# Shaping a nanobody against a Streptomyces NIPSNAP protein

A lone tyrosine stands out at this site on a NIPSNAP family containing protein from Streptomyces. It lies on a strand, beside a helix crowded with arginines and aspartates. The binder was a 119-residue nanobody. All structures and outcomes here came from computation, and none from experiment.

Target, possibly one domain of the protein: MITCVVEYTIDAAKIDAFERFAERWMTLVEEHGGTHHGYFLPAEGASDKALALFSFPSLAAYERYRELFGRHPDFVAADRIRDDSGCVLRYERTFMRPLLPRRD

Starting nanobody: QVQLVESGGGLVQAGGSLRLSCAASGYISNFERVGWYRQAPGKERELVAGIYTGGGTTYYADSVKGRFTISRDNAKNTVYLQMNSLKPEDTAVYYCAAWGGGRVSTLYWGQGTQVTVSS

Structure prediction before any mutation:
Amino acid sequence: MITCVVEYTIDAAKIDAFERFAERWMTLVEEHGGTHHGYFLPAEGASDKALALFSFPSLAAYERYRELFGRHPDFVAADRIRDDSGCVLRYERTFMRPLLPRRD
Amino acid sequence: QVQLVESGGGLVQAGGSLRLSCAASGYISNFERVGWYRQAPGKERELVAGIYTGGGTTYYADSVKGRFTISRDNAKNTVYLQMNSLKPEDTAVYYCAAWGGGRVSTLYWGQGTQVTVSS
């Protein structure tokens, strides 16, 4: 199990578009072999920072998932939300080993 | 540092054509995708067209579909925008933009090239 942490710098004036972008990507991850842990949006503090966390069984599984980018119509449509609105200015991906609380 | 340089803008009569070029200081294949945006006076910057560097999938704003074509030439490290059947409402500064494909991705912008379409 490997977790991708995505740190976004967003245009705060375009938060509604970023939320649509995020909802689309949470669905895409879940449909294509991943588990999405959610997006975390500005509340207090910086108005232009957001996080997303999602996991795959391995980096190899993540790389296979990445092959859909720019090829699968739903992925192209999700990228269009970002490109049309300009809601994302920068992002950084970091792959981490998850240490999650147990759930009953 | 990634630099994007646009060229090919100018003054053209309605119904005419122009081809814009975007040259990159790094390899075009290192970006996730490259696109063209435009900004008319008093308006927000808007997407015109984009191209994915892997596989070559393209997409267009509805206002330019059928008239504009985005393409790339990897040997010349250049992305083009062929603009046909130009209209006065196409008048804007046109910007090349690219998303990096690495761990850190920033949207990189060129300086822009002016396109003016006269009636």

Numbering runs sequentially along each chain and follows no antibody scheme. Initially, the nanobody's binding loop CDR3 paired with the target strand through that tyrosine, Y91, and through R93. CDR1, CDR2 and the framework faced the target helix bearing D79, R80, R82 and D83, and CDR2 also reached the target loop at G70. Each design added mutations to the current lead, beginning with this nanobody.

## The charged helix and neighboring strand

The first design changed Y to A at position 59 in CDR2 and ranked far worse. Tyrosine had rested against target R80 and D83 and hydrogen-bonded to D83, whereas alanine only grazed R80. Nanobody R33 and Y37 also lost helix contacts, suggesting that the ring had supported its neighbors too.

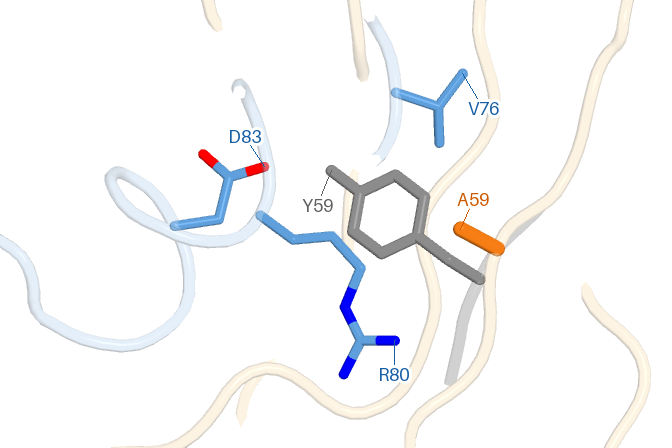
Y to A at position 59 near target V76, R80 and D83, with the old side chain gray, the new one orange and target residues blue. The close-ups each come from a single predicted structure, whose polar contacts are dashed; only those that persist from model to model count as bonds in the text.

Combining E to H at position 32, G to E at position 101 and S to M at position 105 left the ranking about the same. In CDR1, histidine replaced a salt bridge to target R82 with a hydrogen bond and lost the bond to Y91, but also removed a negative charge near D79. In CDR3, glutamate made no lasting contact, and methionine kept the backbone bond to target Y91. Gains and losses may have canceled.

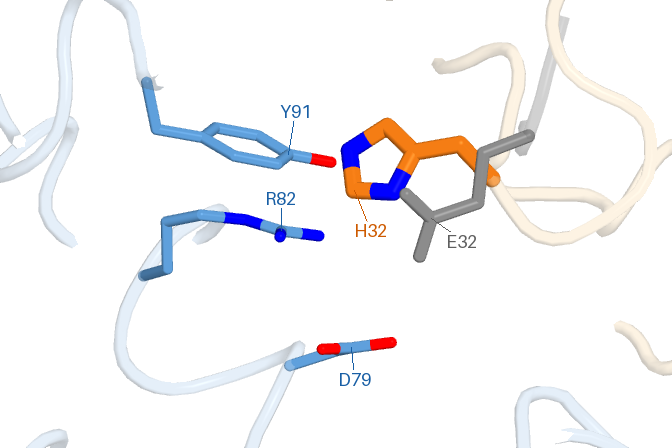
E to H at position 32, with target D79, R82 and Y91.

With G to F at position 102, S to N at position 105 and L to F at position 107, all in CDR3, predicted binding was essentially unchanged. Nanobody F102 reached target Y62, R66 and F95, N105 preserved the strand pairing, and F107 stayed peripheral. Meanwhile, nanobody W99 lost its packing against target R82 and V88, possibly offsetting the added surface.

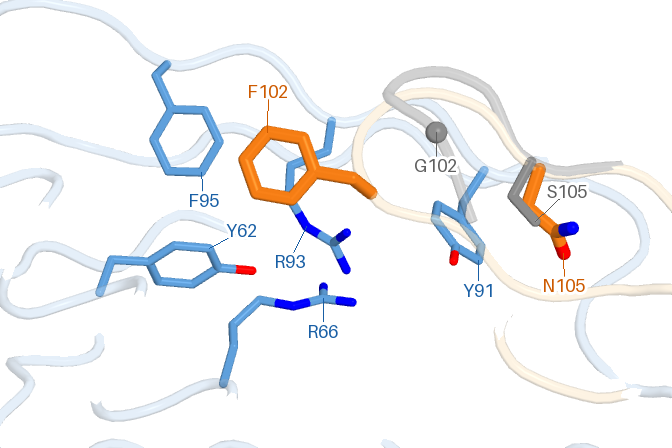
G to F at position 102 and S to N at position 105, with target Y62, R66, Y91, R93 and F95.

Next came E to I at position 32, T to Q at position 57 and R to K at position 103, which together ranked far worse. The original residues had bonded to target R82 and Y91, the G70 backbone and the R93 backbone, respectively. No reliable complex emerged, so the cause stayed unclear, and the starting nanobody remained the current lead.

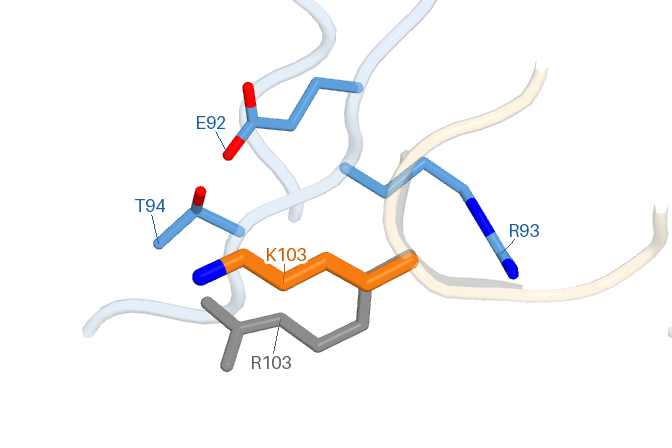
R to K at position 103, with target E92, R93 and T94.

## CDR2 and the loop at G70

The design with G to S at position 55 was predicted to bind more tightly. Glycine had made no stable contact, while serine hydrogen-bonded to the target G70 backbone and lay against R71. A small hydroxyl side chain seemed well suited to the exposed backbone of this loop. This design became the current lead.

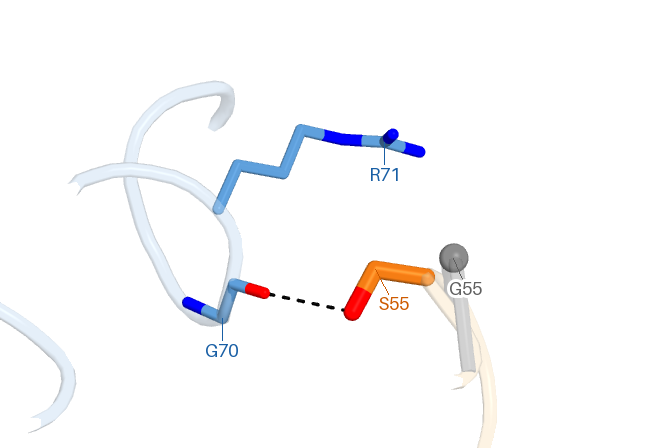
G to S at position 55, with target G70 and R71.

Changing Y to S at position 52 made the design rank far worse. Tyrosine had covered target G70, V76 and D79 and hydrogen-bonded to D79. With serine, the complex could not be placed reliably. Serine has a hydroxyl too, but probably lacked the ring's reach and packing surface.

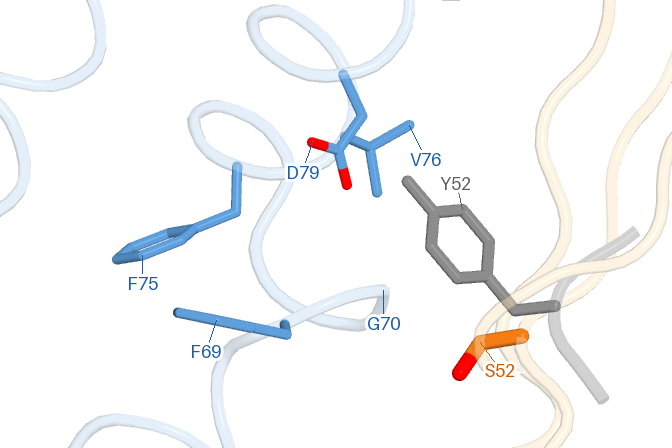
Y to S at position 52, with target F69, G70, F75, V76 and D79.

## CDR3 and the flanking loops

On its own, G to E at position 101 made no appreciable difference to the ranking. Glycine had only brushed target R93, and glutamate again found no partner. The salt bridge from nanobody E32 to target R82 disappeared, as did packing between nanobody V104 and target R90, with little apparent cost.

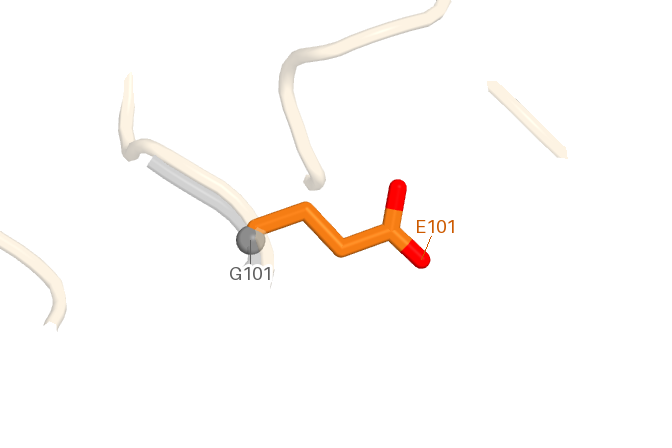
G to E at position 101, with no target residue close enough to be drawn.

A design carrying R to T at position 33, G to D at position 54 and S to W at position 105 ranked better. Threonine gave up arginine's salt bridges to target D79 and D83, but also ended its closeness to the like-charged R82. Aspartate formed a salt bridge with target R71 where glycine had offered nothing, and tryptophan kept the packing and backbone bond with Y91. Nanobody T106 gained a bond to the target L89 backbone, while nanobody R103 lost its bond to R93. The three mutations entered the current lead together, their separate contributions unknown.

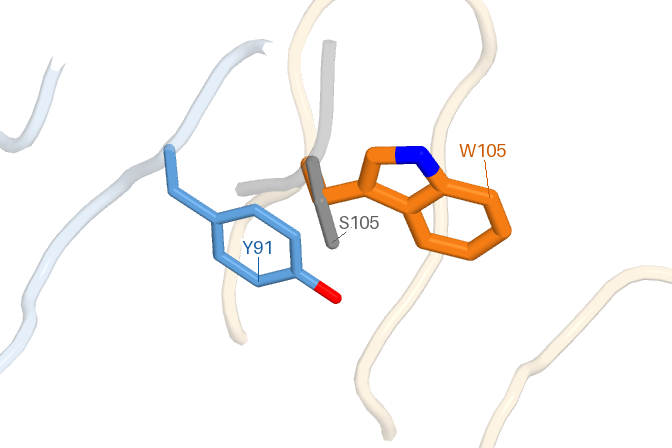
S to W at position 105, with target Y91.

The combination of E to D at position 32, W to T at position 105 and L to E at position 107 was predicted to bind much more weakly. It shortened the side chain that had reached target R82, removed a ring beside Y91 and introduced a charge near the hydrophobic L89. Without a dependable model of the complex, none could be singled out.

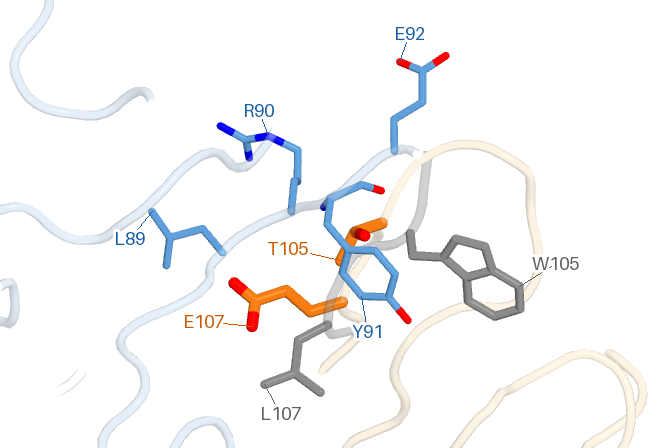
W to T at position 105 and L to E at position 107, laid onto the earlier design's pose, with target L89, R90, Y91 and E92.

In CDR2, Y to F at position 52, D to L at position 54 and S to K at position 55 ranked far worse as a set. They removed the groups that had bonded to target D79, R71 and G70, and the binding geometry became uncertain. Lysine might also have been repelled by target R71.

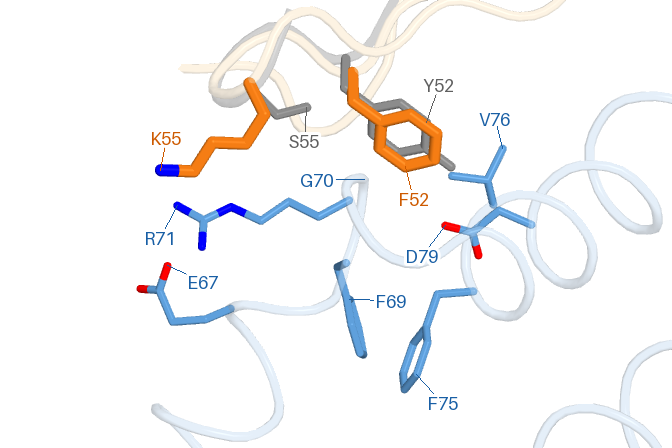
Y to F at position 52 and S to K at position 55, with target residues including G70, R71, V76 and D79.

Swapping W to F at position 105 left the design level with the current lead. Phenylalanine kept both the packing and the backbone bond with target Y91, although nanobody T106 lost its bond to L89. Tryptophan's larger ring system therefore appeared dispensable, but it stayed in the current lead.

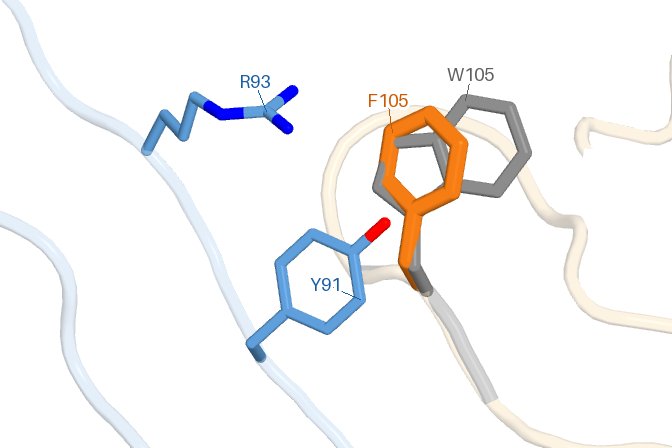
W to F at position 105, with target Y91 and R93.

## Where helix meets strand

Together, S to L at position 55, W to I at position 99 and R to H at position 103 ranked far worse. Serine had bonded to target G70, and arginine had formed a salt bridge with E92. Tryptophan had lain among target R82, V88, L89 and Y91 while hydrogen-bonding to D83. The variant gave no trustworthy pose, leaving the individual effects unresolved.

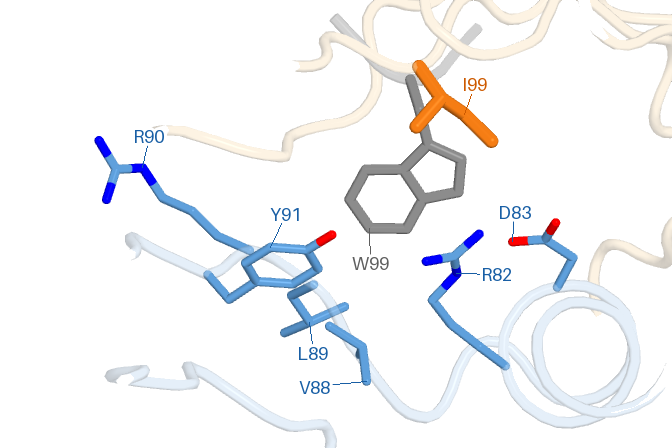
W to I at position 99, with target R82, D83 and V88 through Y91.

Tighter binding was predicted for W to Q at position 99 in CDR3. Glutamine gave up tryptophan's broad packing but hydrogen-bonded to both target R82 and D83. An amide can donate and accept hydrogen bonds, which plausibly suited these oppositely charged neighbors.

The interface also shifted. Nanobody E32 left target D79, R82 and Y91 for a salt bridge with R66, and framework E44 paired with target K14. These changes may have shared in the gain, and the design became the current lead.

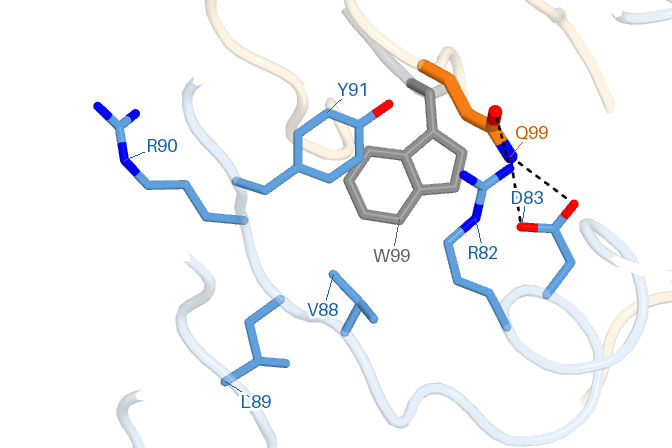
W to Q at position 99, with target R82, D83 and V88 through Y91.

## CDR2 across the loop and helix

The reversion of S to G at position 55 ranked worse. The hydrogen bond to target G70 vanished, and contact with R71 became marginal. This agreed with the earlier forward mutation and supported a role for the serine itself.

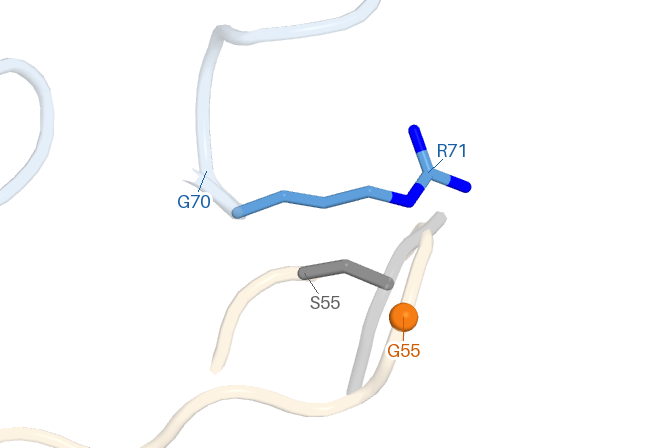
S to G at position 55, with target G70 and R71.

A design with E to S at position 32, Y to Q at position 52 and D to E at position 54 was predicted to bind far more weakly. Those positions had engaged target R66, the G70, V76 and D79 patch, and R71. No convincing complex was found. Losing tyrosine was a plausible cause, given the earlier serine result, but was not isolated here.

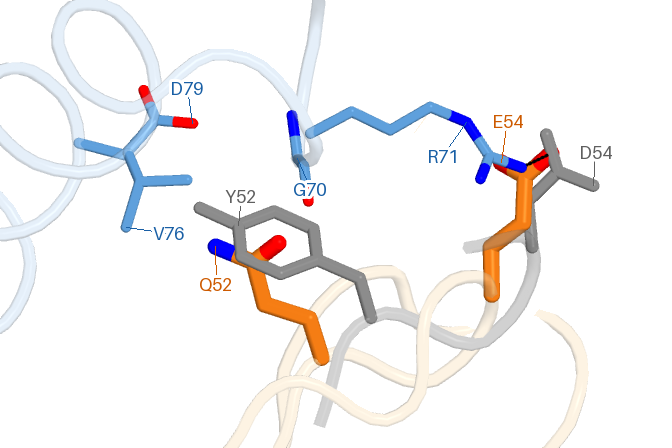
Y to Q at position 52 and D to E at position 54, with target G70, R71, V76 and D79.

Mutating Y to H at position 52, T to S at position 57 and Y to N at position 59 gave a much worse ranking. The tyrosines had leaned against target V76 and R80, and threonine had bonded to G70. The pose was again unreliable, perhaps because smaller polar side chains could not cover the helix as well.

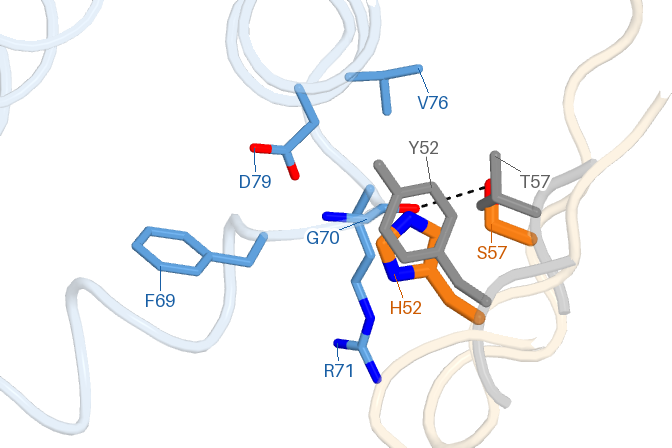
Y to H at position 52 and T to S at position 57, with target F69, G70, R71, V76 and D79.

Taken alone, T to S at position 57 ranked worse. Both residues hydrogen-bonded to the target G70 backbone, so the contacts did not explain the difference. Threonine's methyl group may have helped orient the hydroxyl.

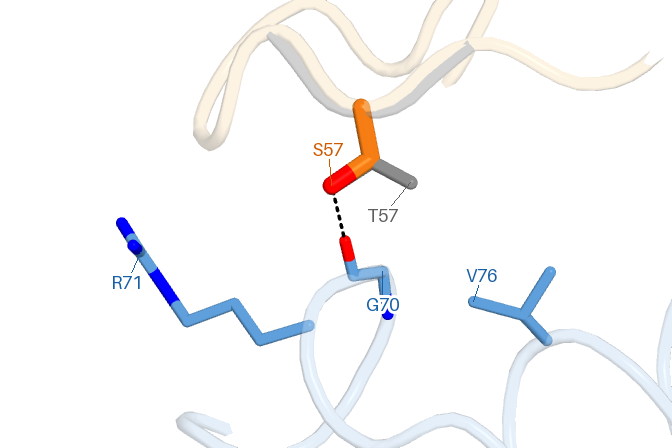
T to S at position 57, with target G70, R71 and V76.

Much weaker binding was predicted for D to F at position 54, T to I at position 57 and Q to F at position 99. Nanobody F54 and I57 lay against target R71, replacing the salt bridge to it and the bond to G70. Nanobody F99 contacted target R82, V88 and Y91 but lacked glutamine's hydrogen bonds, and nanobody E32 left target R66 and returned close to D79. Collectively, hydrophobic packing seemed a poor substitute for the polar pairings.

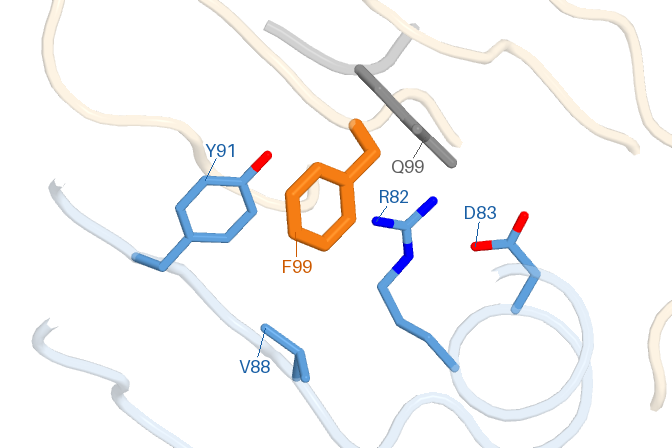
Q to F at position 99, with target R82, D83, V88 and Y91.

## The whole interface

The best design was the one that introduced glutamine at position 99. It carried R to T at position 33, G to D at position 54, G to S at position 55, W to Q at position 99 and S to W at position 105. It ranked far better than the starting nanobody, and its interface was modelled with confidence.

Final nanobody: QVQLVESGGGLVQAGGSLRLSCAASGYISNFETVGWYRQAPGKERELVAGIYTDSGTTYYADSVKGRFTISRDNAKNTVYLQMNSLKPEDTAVYYCAAQGGGRVWTLYWGQGTQVTVSS

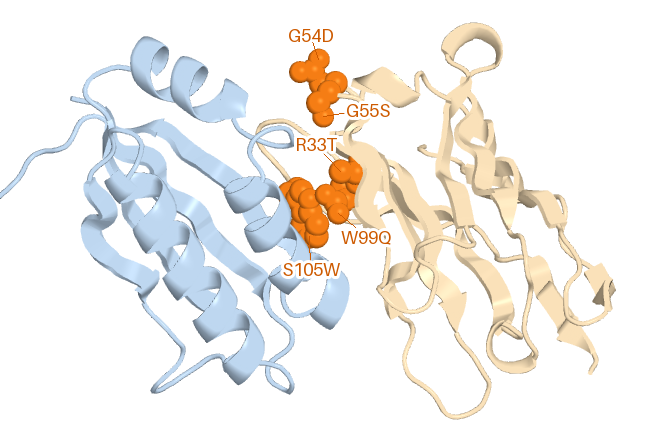
The whole final complex, with the target pale blue, the nanobody pale orange and side chains that differ from the start as orange spheres.

Against this target, the predictions favored tyrosines at nanobody positions 52 and 59, covering the helix at V76, D79 and R80. At the target loop, they favored serine at position 55 and threonine at position 57, each bonding to the G70 backbone. Aspartate at position 54 complemented target R71, although its benefit was never isolated.

Beside target R82 and D83, glutamine at position 99 was preferred to tryptophan. CDR3 paired with the target strand through backbone bonds from positions 102, 103 and 105, with nanobody R103 also meeting target E92. Either tryptophan or phenylalanine served at position 105, and a negative charge at position 101 added nothing.

The predictions argued against shrinking either tyrosine, trimming the side chains at positions 55 and 57, or trading several polar pairings for hydrophobic bulk at once.